# Shaping a minibinder for a phage tail assembly protein

The target is a phage tail assembly protein from Enterobacterales, or possibly one domain of it. Its binding site combines a largely hydrophobic helical surface with neighbouring strands and loops.

Target sequence: MKEFPLSKPIMAHNEKIHVLELQEPTYEQVEQFGIPFSYTDKGEMKLDTRSALAYIPALAGIPRSSAEKMALKDIFMATMTIVGFFTGSETPPPSDADSITPPISGS

Starting binder, 74 residues with three helices: DRNFFRDFLRLLRDDPDKFKRVLKDLFRDFVRDLFKLAGGDGEDDEEEIERLVDRFAEEDMDDVVRQFRRLNLS

Folding the sequences together gives this model.
């Protein structure tokens, strides 16, 4: 899960929210929505806009109508954050890094 | 196999000006696709797309860079 601060608050579940909590995609969601990016013939990343617009409400746990009210830059940045779940960050794969420290989560 | 996104995130550390240029180009493409999904014809939309891109680059980029750093380099 990643906390995603909104530049413009939105209404969800009769509540004004300022932060999305973006969950990692489930297997079912990936099967349903696909991969939210692809590569051009020149090898550059291109966002899959239709897929991304489907992922945002699902991963944030908000209605689609609420996601439609998001500021454009928030939609874009949420999309980039979601892409990060698929490509990973600069850090090592989480299973190795997370198991080295003695954290309380997961036990 | 291609680690474009990982290499992109490394630009934030190694060449922030290039990071911002790549991010701006990604935003432009994304907005252009949104206009197409909304039924835009593409040609008449380019001026509006450029205004949105310029606003993003001038007003939002610092906040976006900070957010990227927090979310991906924590």
């Amino acid at each position: 899960m990643k906390e995603f601060p909104l530049s413009k608050p939105i209404m969800a579940h009769n509540e004004k929210i300022h932060v999305l909590e973006l969950q990692e995609p489930t297997y079912e969601q990936v099967e349903q929505f696909g991969i939210p990016f692809s590569y051009t013939d020149k090898g550059e990343m291109k966002l899959d806009t239709r897929s991304a617009l489907a992922y945002i409400p699902a991963l944030a746990g908000i209605p689609r109508s609420s996601a439609e009210k998001m500021a454009l830059k928030d939609i874009f940045m949420a999309t980039m954050t979601i892409v990060g779940f698929f490509t990973g960050s600069e850090t090592p794969p989480p299973s190795d890094a997370d198991s080295i420290t003695p954290p309380i989560s997961g036990s | 196999d291609r680690n474009f996104f990982r290499d992109f995130l490394r630009l934030l550390r190694d060449d922030p000006d290039k990071f911002k240029r790549v991010l701006k180009d990604l935003f432009r493409d994304f907005v252009r696709d949104l206009f197409k999904l909304a039924g835009g014809d593409g040609e008449d939309d380019e001026e509006e797309i450029e205004r949105l891109v310029d606003r993003f680059a001038e007003e939002d980029m610092d906040d976006v860079v900070r957010q990227f750093r927090r979310l991906n380099l924590s």

Binder helix 1 lies against target M80, V83, G84 and T87. Helix 2 covers target L72 and F76 and the stretch from M45 to R50, while helix 3 runs past target K73 and M77 to the N-terminal strand. All structures and outcomes here are model predictions, so experiments might show something different.

## Around the edge of the interface

Candidate 1 makes F4E and Q67F. Binder F4 rests on target Y39 and M45, while binder Q67 touches the target's own F4 and hydrogen-bonds to its P5 backbone. Which binds more strongly, the candidate or the starting design?

Result: Neither; they are predicted to be about equivalent, and the starting design stays. E4 keeps target Y39 but loses M45. F67 keeps target F4 and trades the hydrogen bond for contact with M77, while binder L71 stops packing against target K2. Gains and losses may cancel.

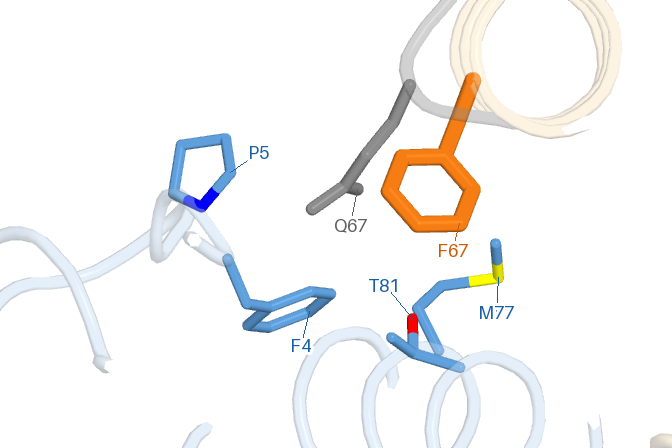
Q67F is shown with target F4, P5, M77 and T81, with the old side chain gray, the new one orange and target residues blue. In every panel, a dashed line is a polar contact in that particular model; the discussion ignores those that don't recur across predictions.

Candidate 2 makes D1S and F5W. Binder D1 has no steady contact, and F5 lies against target M80, V83, G84 and T87. What happens to complex formation?

Result: It is predicted to be favoured, and both edits carry forward. W5 covers the same patch, and S1 stays free. The pose shifts, and binder F30, V31 and L71 lose packing against target T79, L72 and K2, respectively. The larger indole ring may cover the patch more fully, though neither edit is tested alone.

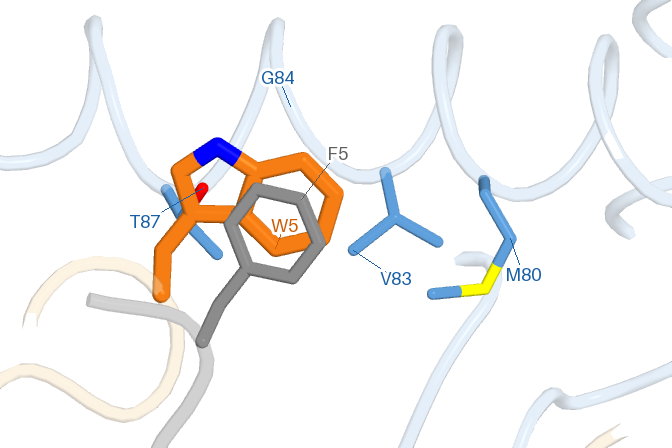
F5W is shown with target M80, V83, G84 and T87, the old binder overlaid on the new pose.

Candidate 3 makes D44E, D60E and S74N. Of these binder residues, only D60 steadily touches the target, forming a salt bridge with K73. Gain, loss or no change?

Result: No change is predicted, and the edits are dropped. E60 keeps the bridge, E44 and N74 stay free, and binder F4 picks up target E44. Either acidic side chain seems able to reach the flexible lysine.

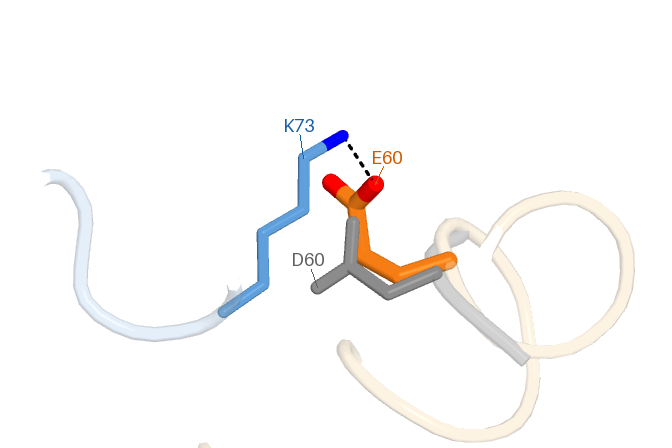
D60E is shown with target K73, the old binder overlaid on the new pose.

## The face of helix 2

Candidate 4 makes L34Y and D60E. Binder L34 sits against target T49, and D60 pairs with target K73. Would you expect a stronger or weaker binder?

Result: Neither; predicted binding is comparable, and the best design so far stands. In a shifted pose, Y34 leaves target T49 for L53, L72 and I75, while E60 keeps the salt bridge. The tyrosine may simply exchange one useful surface for another.

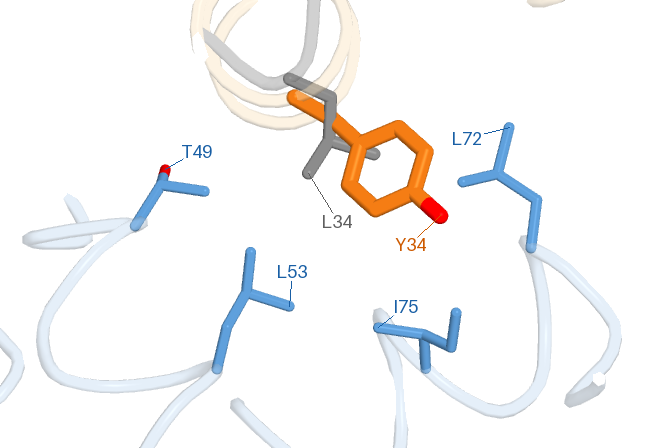
L34Y is shown with target T49, L53, L72 and I75.

Candidate 5 makes F27V and L37G. Binder F27 presses against target L72 and F76, and L37 against target T49 and R50. Which binds more strongly, the candidate or the best design so far?

Result: The best design so far, by a wide predicted margin. V27 reaches only target F76, and G37 has no steady contact. The pose shifts: binder F30 regains target T79, but binder W5 loses target G84, binder F56 loses target F76, and binder Q67 loses its hydrogen bond. Both edits remove hydrophobic surface, and glycine may also destabilise the helix, so either could be responsible.

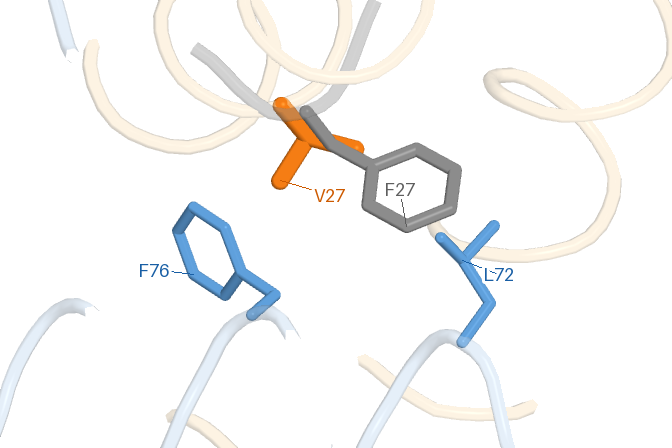
F27V is shown with target L72 and F76.

Candidate 6 makes F27D, L37Y and Q67E. Binder F27 touches target L72 and F76, and L37 touches target T49 and R50. Binder Q67 meets target F4 and M77 and hydrogen-bonds to the P5 backbone. How does complex formation respond?

Result: It is predicted to be strongly disfavoured, and the edits are dropped. No reliable pose emerges, so the new contacts are unknown. Placing aspartate against a hydrophobic patch is a plausible cost, but the other edits may contribute.

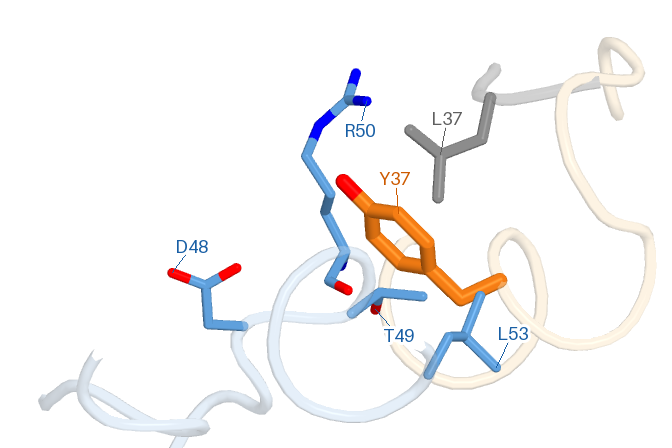
L37Y is shown with target D48, T49, R50 and L53, the variant overlaid on the earlier design's pose.

Candidate 7 makes V31I alone. Binder V31 only grazes target L72. Gain, loss or no change?

Result: No change is predicted, so valine stays. I31 settles against target L72, but the extra carbon apparently adds too little to matter.

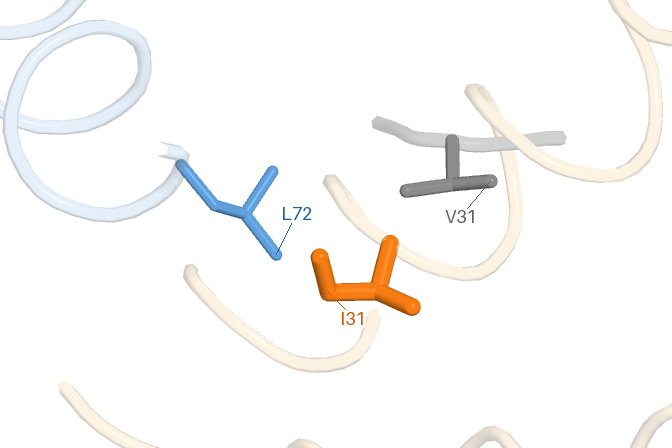
V31I is shown with target L72.

## The binder's N-terminus and outer surface

Candidate 8 makes N3V. Binder N3 lies in a loop with no lasting target contact. Would this give a stronger or weaker binder?

Result: Neither; modelled binding is comparable, and asparagine stays. V3 also finds no steady partner, so its hydrophobic surface probably goes unused.

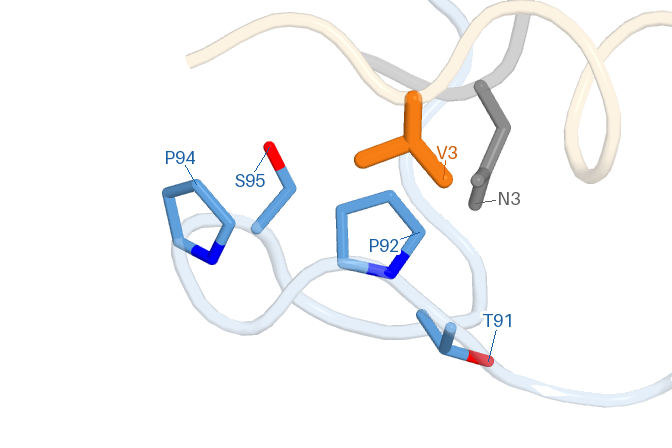
N3V is shown with target T91, P92, P94 and S95.

Candidate 9 makes G42A, D44E and D45S early in binder helix 3, where none of these residues steadily touches the target. Which binds more strongly, the candidate or the best design so far?

Result: Neither; the predictions look equivalent, and the edits are set aside. The new residues also stay clear of the target, which likely explains the tolerance.

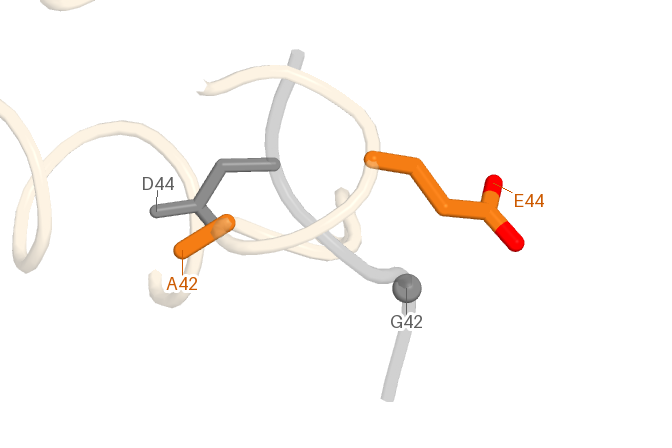
G42A and D44E are shown with the old binder overlaid on the new pose and no target residue close enough to draw.

Candidate 10 makes N3Y and R6E. Binder N3 has no steady partner, and R6 in helix 1 just brushes target D98. What happens to complex formation?

Result: It is predicted to be unaffected, and neither edit is kept. Y3 and E6 make no steady contact. The pose shifts, and binder F68 loses target M80. Tolerance of the charge reversal suggests that the arginine contributes little.

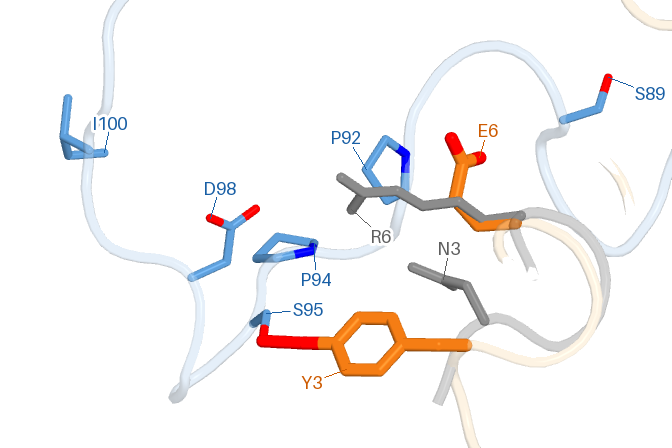
N3Y and R6E are shown with target S89, P92, P94, S95, D98 and I100.

## The target's helical surface and flanking strands

Candidate 11 makes F68L in helix 3. Binder F68 lies against target M77 and M80. Gain, loss or no change?

Result: A predicted gain, and F68L carries forward. L68 touches the same methionines in a shifted pose. Binder V31 now packs against target L72, and binder D63 and V64 against target K73, although V64 leaves target M77 and binder Q67 loses its hydrogen bond. The smaller, still hydrophobic leucine may let the helix settle more comfortably.

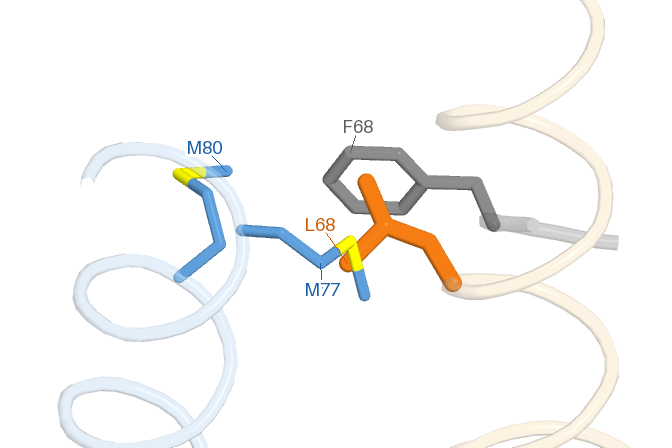
F68L is shown with target M77 and M80.

Candidate 12 makes V31D and D60W. Binder V31 rests on target L72, and D60 forms a salt bridge with target K73. Would you expect a stronger or weaker binder?

Result: Much weaker in the prediction, so both edits are dropped. D31 still touches target L72, and W60 touches target K73 without a salt bridge. Binder F8 loses target M80, and binder D63 and V64 lose target K73. A charge against leucine and a missing ion pair could each be costly.

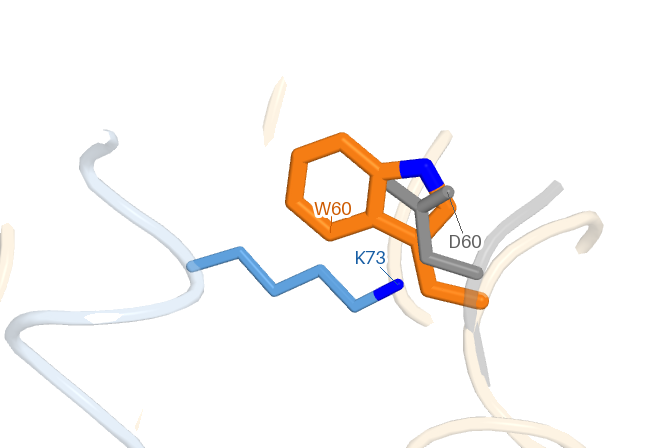
D60W is shown with target K73, the old binder overlaid on the new pose.

Candidate 13 makes W5Q and L23F. Binder W5 now spans target M45, M80, V83, G84 and T87, while L23 in helix 2 touches target F76. Which binds more strongly, the candidate or the best design so far?

Result: The best design so far is predicted to bind far more strongly. Q5 only skims target G84, while F23 reaches target F76 and M80. Binder F4 gains target M80, V83 and T87, but binder D63 and V64 lose target K73, and binder Q67 loses target P5. The new packing probably cannot replace the indole, though crowding from F23 is also possible.

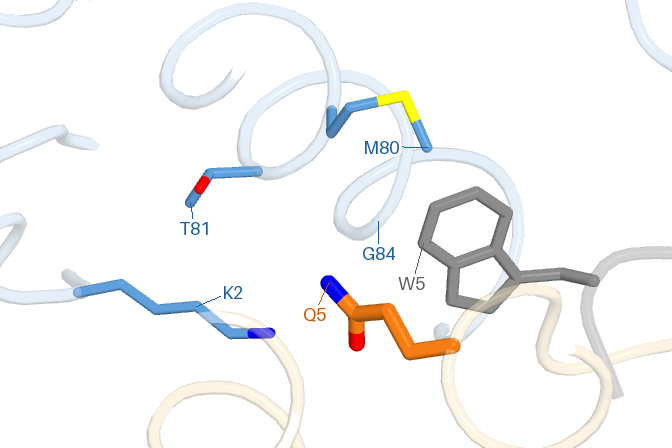
W5Q is shown with target K2, M80, T81 and G84, the old binder overlaid on the new pose.

Candidate 14 makes D29Q and D33G in helix 2 and N72F in helix 3. Binder D29 has no steady contact, and N72 grazes target K2. Binder D33 forms a salt bridge with target K46 and both touches and hydrogen-bonds to target T49. How does complex formation respond?

Result: It is predicted to be favoured, and all three edits carry forward. Q29 hydrogen-bonds to the backbone of target M45 and L47 and lies against K46. G33 scarcely reaches target T49, while F72 rests on target K2, T81 and G84. Binder F30 gains a backbone hydrogen bond to target T49, and binder L68 loses target M80. The new bonds and aromatic packing may outweigh the lost D33 interactions, but no single edit can be credited.

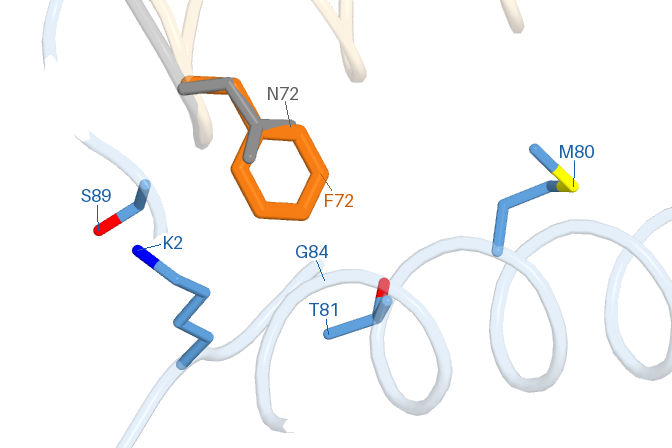
N72F is shown with target K2, M80, T81, G84 and S89, the old binder overlaid on the new pose.

Candidate 15 makes R2N and L52E. Binder R2, in a loop, brushes target S107, and L52 in helix 3 sits against target L72. Gain, loss or no change?

Result: No change is predicted, and the edits are dropped. N2 has no steady contact, and E52 only grazes target L72. Binder F30 loses its backbone hydrogen bond, and binder V31 loses target L72. The contacts do not explain why these losses are tolerated.

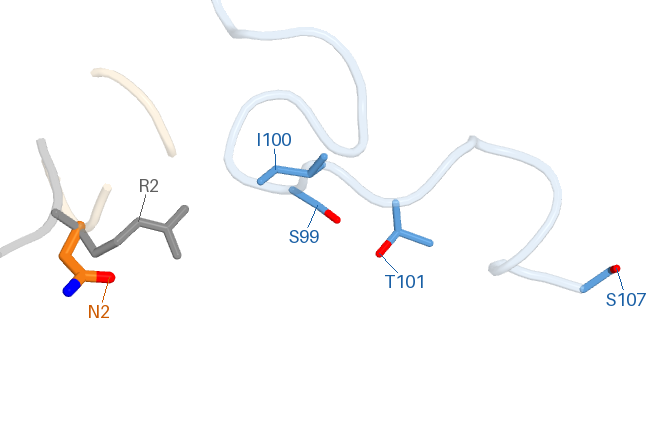
R2N is shown with target S99, I100, T101 and S107.

Candidate 16 makes F30L in helix 2. Binder F30 nestles among target L47, T49, I75, F76 and T79, and its backbone hydrogen-bonds to T49. Would this give a stronger or weaker binder?

Result: Weaker in the prediction, so phenylalanine stays. L30 retains only target I75 and F76, and the pose shifts. Binder F4 trades target Y39 and E44 for T87, which binder W5 loses, while binder V64 and L71 gain target F76 and K2, respectively. Leucine seems too small to span this pocket between strand and helix.

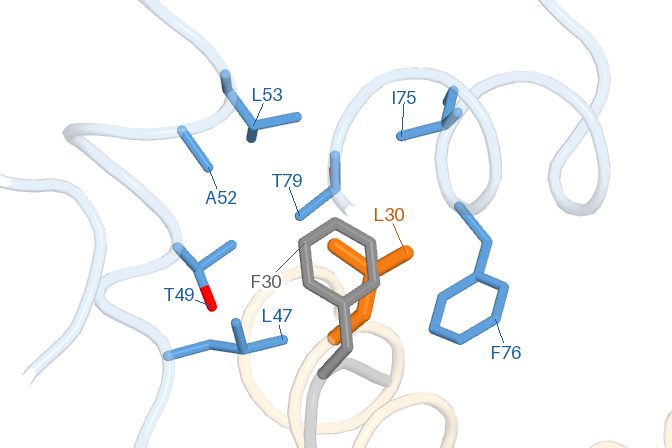
F30L is shown with target L47, T49, A52, L53, I75, F76 and T79.

## The whole interface

Candidate 14 is the best design overall, carrying D1S, F5W, D29Q, D33G, F68L and N72F. It is predicted to bind far better than the starting design, with a confidently modelled interface.

Final sequence: SRNFWRDFLRLLRDDPDKFKRVLKDLFRQFVRGLFKLAGGDGEDDEEEIERLVDRFAEEDMDDVVRQLRRLFLS

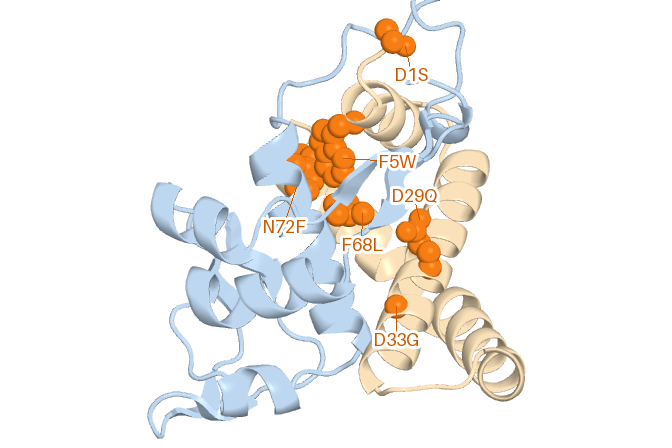
The final complex is shown with the target pale blue, the binder pale orange and side chains that differ from the start as orange spheres.

The predictions favour a hydrophobic face on binder helix 2, with L23, L26, F27 and F30 gathered around target F76. Single edits give the clearest lessons on size: binder position 30 prefers phenylalanine to leucine, whereas position 68, beside target M77, prefers the reverse.

Combined edits support, less directly, a large aromatic at binder position 5 over target M80 to T87, another at 72 near target K2 and T81, and glutamine at 29 to bond with the target's strand backbone. Either acidic residue suits binder position 60, opposite target K73. Edits at binder positions 3, 42, 44 and 45 make little predicted difference.

The large predicted losses all come from combined edits, so their warnings are shared: avoid shrinking binder positions 27 and 37 together, placing aspartate at 27 or 31, removing the acid at 60, or replacing the aromatic at 5 with a polar side chain.